Mutational analysis of a minibinder against the flagellar protein FliT

The target was the bacterial flagellar protein FliT.

Target sequence: MNPVQRYVDLCAEVLQHTRALAQAARESRWEAVLTHLLAREAAMREVDRMPPPSPSELDALRAQALPLLQEAVRMSDEAARRVRRVRDLLRPVVASTPPRFLDVYR

Starting binder sequence: MSAKSLFKLLKKIYKQAIKYKKRLARLMIRILGDDDDSSKEFEALVEELEEALEDMDDDDDDDD

Backbone model:
Amino acid sequence: MNPVQRYVDLCAEVLQHTRALAQAARESRWEAVLTHLLAREAAMREVDRMPPPSPSELDALRAQALPLLQEAVRMSDEAARRVRRVRDLLRPVVASTPPRFLDVYR
Amino acid sequence: MSAKSLFKLLKKIYKQAIKYKKRLARLMIRILGDDDDSSKEFEALVEELEEALEDMDDDDDDDD
Repeated sequence: MNPVQRYVDLCAEVLQHTRALAQAARESRWEAVLTHLLAREAAMREVDRMPPPSPSELDALRAQALPLLQEAVRMSDEAARRVRRVRDLLRPVVASTPPRFLDVYR
Repeated sequence: MSAKSLFKLLKKIYKQAIKYKKRLARLMIRILGDDDDSSKEFEALVEELEEALEDMDDDDDDDD
């Protein structure tokens, strides 16, 4: 069991789910975006459980895991900007919607 | 899907995206370690994202 390889594998899983959610956002499949977010969160929790890397492992992680995480940030940022844009377009529409039935149940 | 339901879903998705970015930034800090310039950049990002999450808590929920 190689800790560097496990770390890299989990980061690749994070990127894979990020690619899927970004595609779903491009297709306006918003419930699918949430499903992929939850799967990605599970992979991140596994990373959080790993012990901190030793100094001897850092060069390998910087070479192998960091590029995966940087790409995941980039794709996630594009998806988040798309979500923010649509949310913000809806805000005035929702503010003008006749009340209240659903608000009561909330 | 109604506009109100979609708006609520998109708010939830966006908040989760910001929380995720903060977790990624912390992971990058862990991996970068002794690289002061790169780590400082991600530390500043963490602070920025924490402020954004606080602002969303005010917008997101009456009871919080």

All structures and changes in binding described here came from prediction, and none from measurement.

The first variant, F7N+L27Y+L32I, was computed to be unfavorable relative to the starting design, which remained the parent. Binder Phe7 had rested against target Arg87, Leu90, Arg91 and Val94, whereas Asn7 only hydrogen-bonded to Arg87. Tyr27 lost target Tyr7 but hydrogen-bonded to Asp48 and the Met44 backbone, and Ile32 kept the contacts of leucine. The new polar bonds may not have repaid the lost nonpolar surface, although the mutations could not be judged separately.

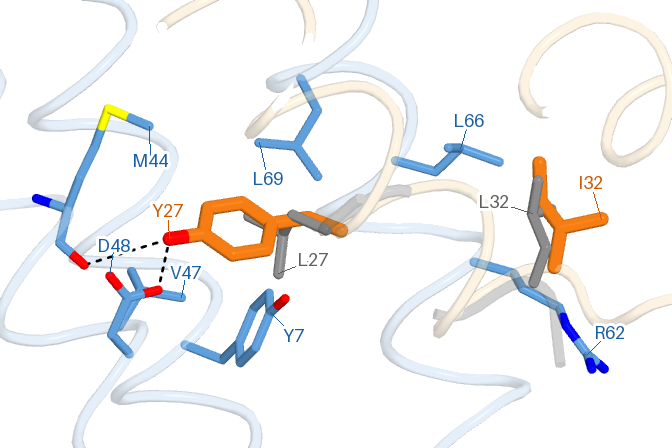
L27Y and L32I beside target Tyr7, Met44, Val47, Asp48, Arg62, Leu66 and Leu69, with old side chains in gray, new ones in orange and target residues in blue. Here and below, any dashes link polar atoms that lie close in one sampled model; the text goes by what most predictions agree on, which may be fewer bonds.

L6W+I31E+G33F was computed to be strongly unfavorable. In the parent, binder Leu6 lay against target Trp30 and Leu90, Ile31 against Leu61 and Arg62, and Gly33, in a loop, only grazed Arg62. The variant could not be placed reliably on the target, so its contacts were unknown. Added bulk or a charge in place of nonpolar Ile31 could have been responsible.

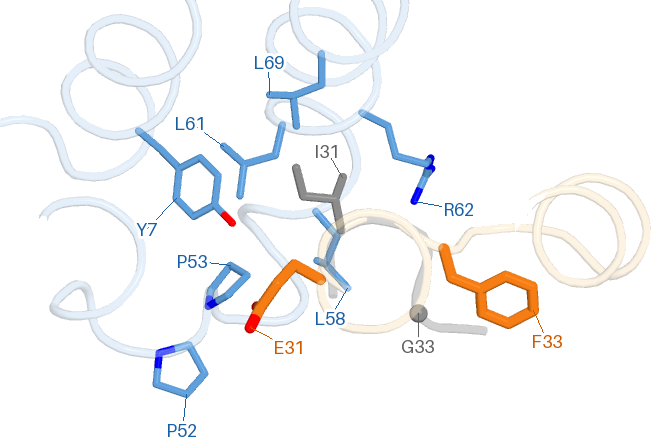
I31E and G33F with target Tyr7, Pro52, Pro53, Leu58, Leu61, Arg62 and Leu69.

For L24G+L27M+L32H, computed binding was essentially unchanged, and the parent was kept. Glycine gave up most of the contact that binder Leu24 had made with target Met44, Ala72 and Val73. Met27 retained target Tyr7, Val47 and Leu69 and added Cys11, while His32 lost Leu66 but preserved the backbone hydrogen bond to Arg62. Either these losses mattered little or the flexible methionine offset them.

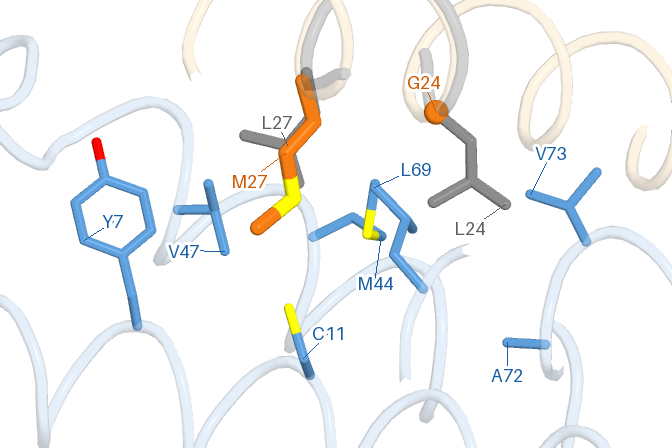
L27M and L24G with target Tyr7, Cys11, Met44, Val47, Leu69, Ala72 and Val73.

The combination F7D+L10F+L27F was computed to be unfavorable. Binder Asp7 exchanged the broad contact of phenylalanine for a salt bridge to target Arg87. Phe10 kept target Trp30, Val86 and Arg87 but lost Val83, and Phe27 added Cys11. The binder also shifted on the target, and its Leu6 parted from target Trp30, suggesting that the larger rings may have been hard to accommodate.

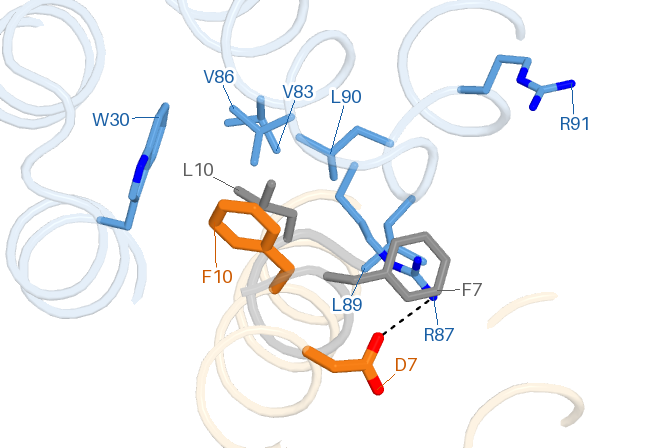
L10F and F7D with target Trp30, Val83, Val86, Arg87, Leu89, Leu90 and Arg91.

A strongly unfavorable change was computed for K4N+L10W+I31K. Binder Lys4 had touched target Val94, Leu10 had sat among Trp30, Val83, Val86 and Arg87, and Ile31 had adjoined Leu61 and Arg62. No trustworthy complex emerged to show what replaced these contacts. Tryptophan may have crowded its site, or lysine may have been repelled by target Arg62.

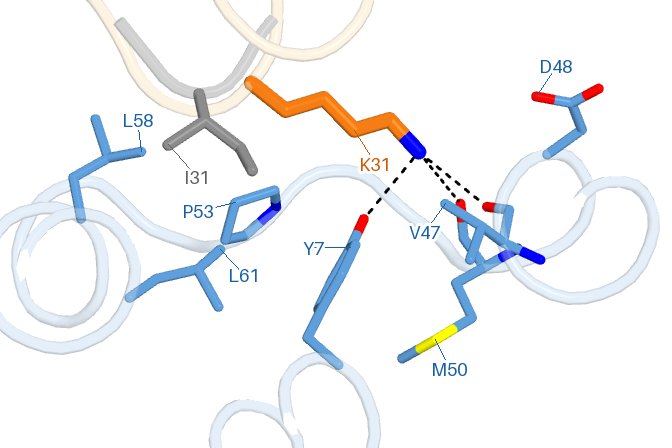
I31K with target Tyr7, Val47, Asp48, Met50, Pro53, Leu58 and Leu61.

F7R+Q16R+Y20F was computed to be favorable and became the parent. Binder Gln16 had scarcely reached target Leu37, whereas Arg16 formed a salt bridge with target Glu41, which binder Arg23 relinquished. Phe20 lost the tyrosine's hydrogen bond to target Thr18 but stayed against Val14, Arg40, Met44 and Ser76. Arg7 still lay along target Arg87, Leu90 and Arg91, despite the nearby positive charge of Arg91. The new ion pair and the less polar ring were both plausible contributors, but the gain belonged to the set.

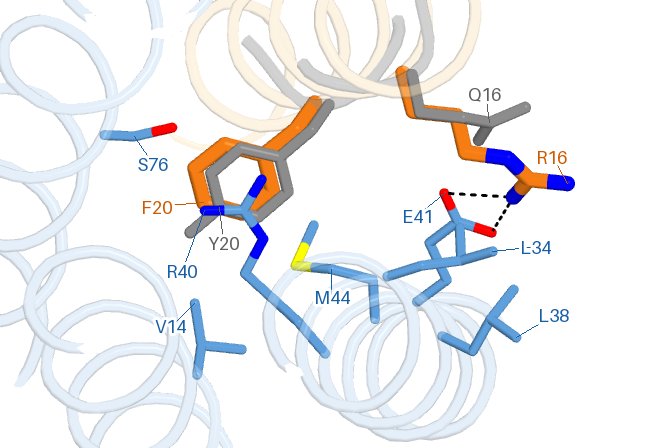
Y20F and Q16R with target Val14, Leu34, Leu38, Arg40, Glu41, Met44 and Ser76.

On this new parent, L9I+K11M+R16F was computed to be strongly unfavorable. Binder Phe16 met target Leu34, Leu37 and Glu41 but could not form the salt bridge. Ile9 largely withdrew from target Trp30, and Met11 touched Arg87 as lysine had. Leaving target Glu41 beside a nonpolar ring without its charged partner was a likely cost, perhaps compounded by the looser fit at Trp30.

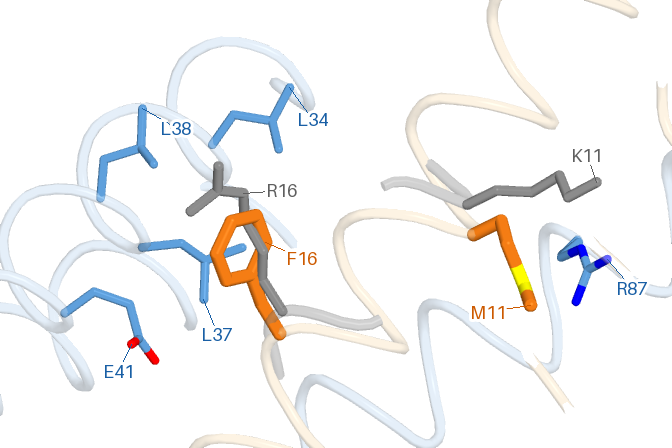
R16F and K11M with target Leu34, Leu37, Leu38, Glu41 and Arg87.

A3V+L10M+I13F was computed to be neutral and was not carried forward. Binder Val3 reached target Leu90 more fully than alanine, Met10 reproduced the contacts of leucine, and Phe13 added Leu34 to Trp30, Val33, Leu37 and Val83. Binder Leu9 meanwhile lost target Trp30. This hydrophobic patch appeared to accept other nonpolar shapes without rewarding the extra bulk.

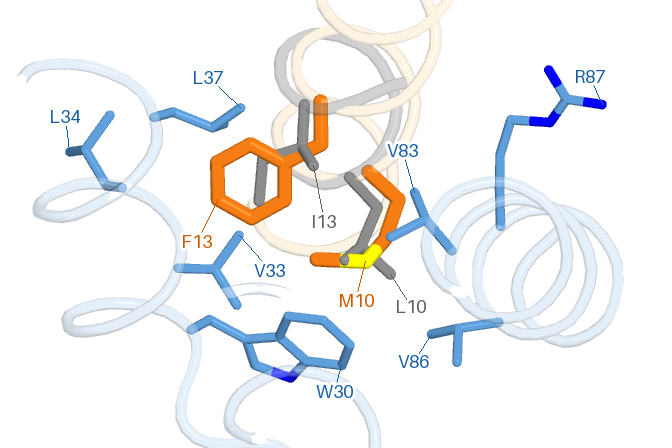
I13F and L10M with target Trp30, Val33, Leu34, Leu37, Val83, Val86 and Arg87.

The single mutation K21R was computed to be unfavorable. Like lysine, binder Arg21 formed a salt bridge with target Asp77, and it now leaned against Val73. The contacts offered no clear explanation, although a bulky, well-hydrated guanidinium group might be costly to hold beside valine.

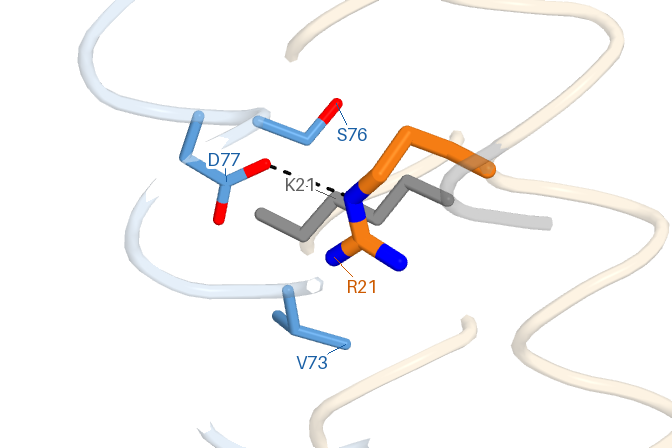
K21R with target Val73, Ser76 and Asp77.

Computed binding also changed unfavorably with R7K+F20W+L32F. Binder Lys7 kept target Leu90 but lost Arg87 and Arg91. Trp20 extended the contacts of phenylalanine to target Ala72 and Val73, and Phe32 lay against Leu61 and Arg62 without the former backbone hydrogen bond. Covering more of the target was thus no guarantee of improvement, though the cost could not be assigned to one mutation.

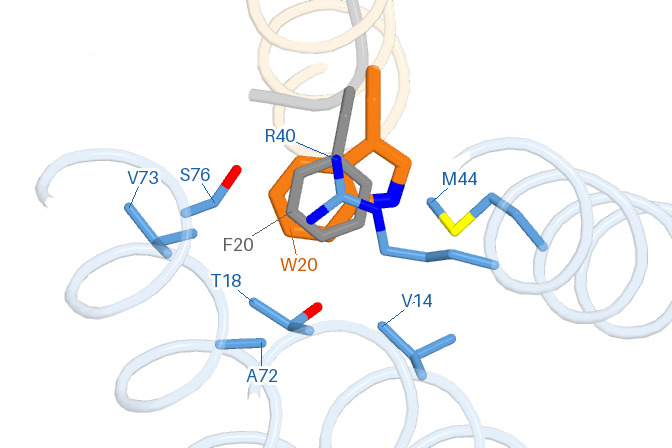
F20W with target Val14, Thr18, Arg40, Met44, Ala72, Val73 and Ser76.

L24I made no appreciable difference to computed binding, and leucine was retained. Both side chains at binder position 24 touched target Met44, Leu69 and Val73. Together with the earlier glycine variant, this suggested that the site was not very selective about shape.

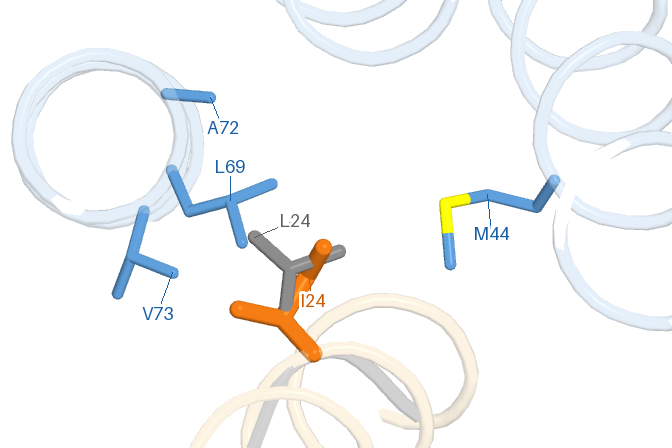
L24I with target Met44, Leu69, Ala72 and Val73.

K21L was computed to be favorable and was adopted into the parent. Binder Leu21 gave up the salt bridge to target Asp77 and instead rested against both Asp77 and Val73. Elsewhere, binder Ile13 gained target Leu34 and Tyr14 gained Val83, while Phe20 moved from Ser76 toward Glu41. Since arginine had also reached target Val73 without benefit, the advantage probably came from covering it with an uncharged side chain. An ion pair can be worth little once the cost of stripping water from its partners is paid.

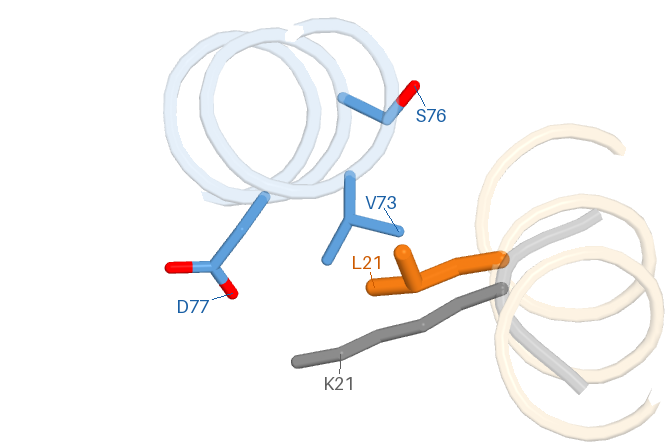
K21L with target Val73, Ser76 and Asp77.

The reversion F20Y was computed to be strongly unfavorable. Binder Phe20 had contacted target Val14, Arg40, Glu41 and Met44, but tyrosine held only Glu41, to which it hydrogen-bonded. In this background the hydroxyl appeared to draw the ring away from its nonpolar neighbors, although tyrosine had reached them in the starting design. This supported a role for Y20F in the earlier gain.

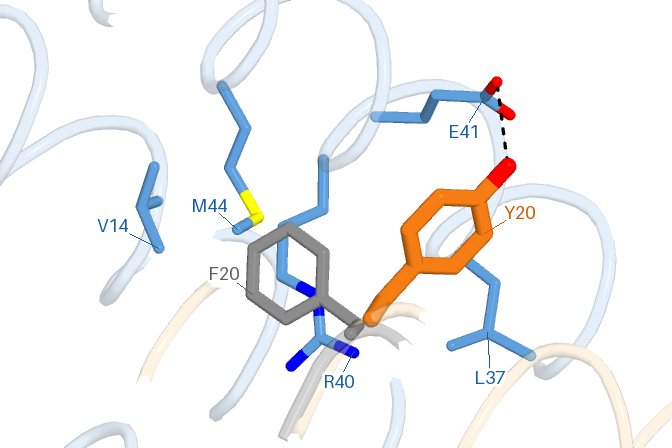
F20Y with target Val14, Leu37, Arg40, Glu41 and Met44.

L9F was computed to be neither favorable nor unfavorable, and the parent stood. Binder Leu9 had touched only target Trp30, and phenylalanine added Glu31 and Leu34, while binder Tyr14 lost target Val83. The additional surface apparently brought no net benefit.

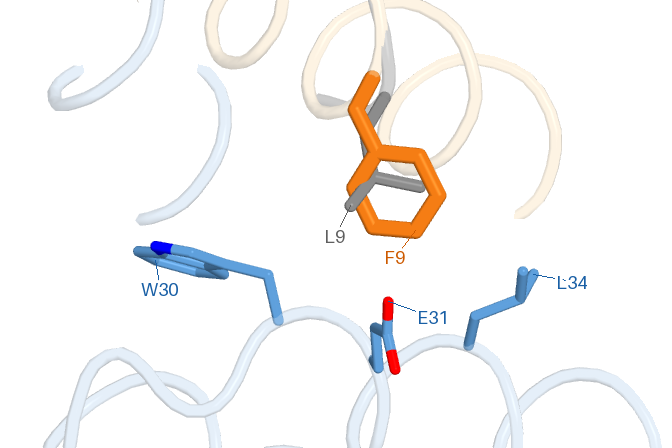
L9F with target Trp30, Glu31 and Leu34.

For Y14F+A17L+L24V, the computed effect was strongly unfavorable. Binder Phe14 kept target Ala80 and Val83 but lost Arg84, and Val24 exchanged Ala72 for Met44 while keeping Val73. Leu17 pressed against target Leu37 and Ala80, which alanine had only brushed. Binder Ile13 also lost target Leu34 and Val83, so the larger residue at position 17 may have wedged the helices apart, though it was not tested alone.

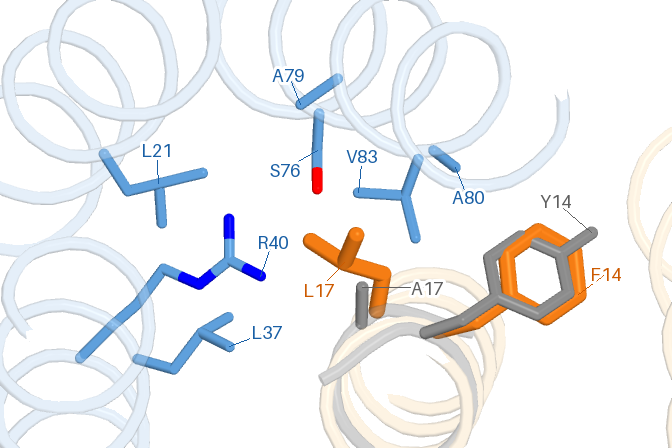
Y14F and A17L with target Leu21, Leu37, Arg40, Ser76, Ala79, Ala80 and Val83.

L21D was computed to be unfavorable. Binder Asp21 hydrogen-bonded to target Ser76, but it abandoned Val73 and brought a negative charge close to Asp77. Binder Phe42, on the second helix, also lost target Val73. Repulsion and the uncovering of that valine were the likely costs, consistent with leucine outperforming every charged residue tried here.

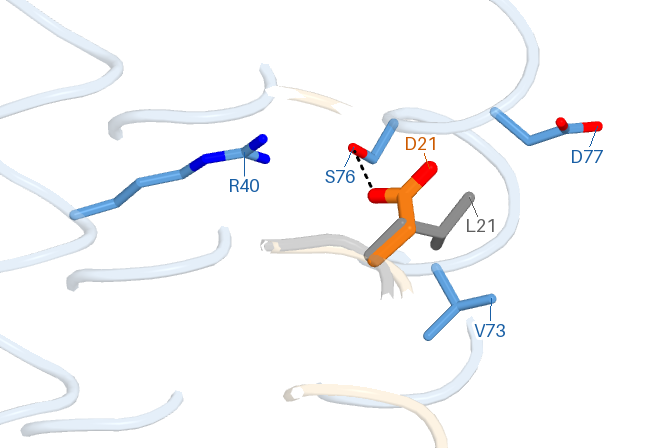
L21D with target Arg40, Val73, Ser76 and Asp77.

With F20L, the computed change was unfavorable. Binder Leu20 touched target Leu37 and Glu41 but no longer reached Val14, Arg40 or Met44, and binder Ile13 lost target Val33 and Leu37. Hydrophobicity alone therefore seemed insufficient at this position, where the length and flat shape of phenylalanine probably mattered too.

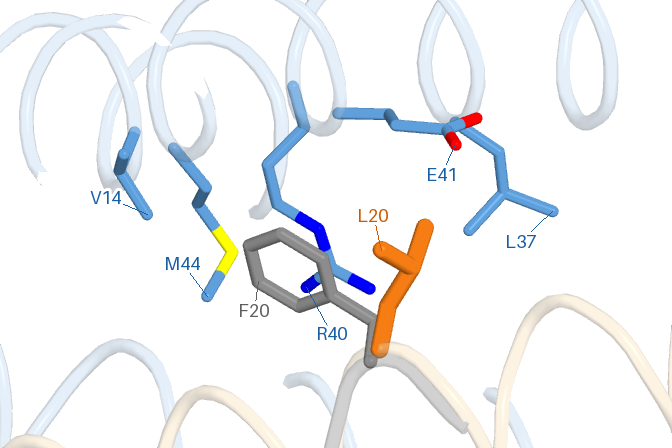
F20L with target Val14, Leu37, Arg40, Glu41 and Met44.

The best design overall carried F7R+Q16R+Y20F+K21L. Its predicted binding was far more favorable than that of the starting design, and its interface was modelled with confidence.

Final binder sequence: MSAKSLRKLLKKIYKRAIKFLKRLARLMIRILGDDDDSSKEFEALVEELEEALEDMDDDDDDDD

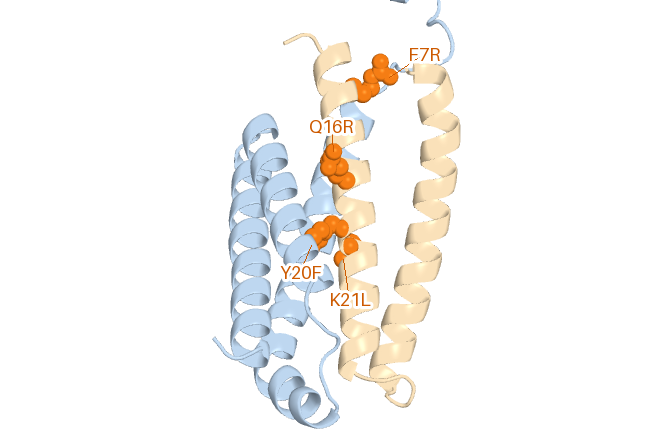
The final complex, with the target in pale blue, the binder in pale orange and the side chains that differ from the start as orange spheres.

The predictions favored a binder that laid one long, largely hydrophobic helical face along FliT. At one end, binder Leu6, Leu9, Leu10 and Ile13 surrounded target Trp30, with Arg7 along target Arg87 to Pro92 and Tyr14 against Ala80, Val83 and Arg84. At the other, binder Leu24, Leu27, Met28, Ile31 and Leu32 covered the surface from target Met44 to Arg62, Leu66, Leu69 and Val73. Medium-sized nonpolar residues suited both regions, and positions 9 and 24 tolerated substitution without gain. The clearest preferences lay in the middle: phenylalanine at binder position 20, reaching target Val14 and Met44, and leucine at 21, covering Val73. Binder arginines at 16 and 23 paired with target Glu41 and Asp48, though neither was tested alone.

The predictions argued against tyrosine or leucine at binder position 20 and against a charge at 21. On weaker evidence from combined mutations, they also discouraged short polar residues at 7, large rings at 6 and 10, loss of Arg16, a larger residue at 17 and a charge at 31. In general, they favored well-fitted nonpolar contacts over hydrogen bonds or salt bridges gained at their expense.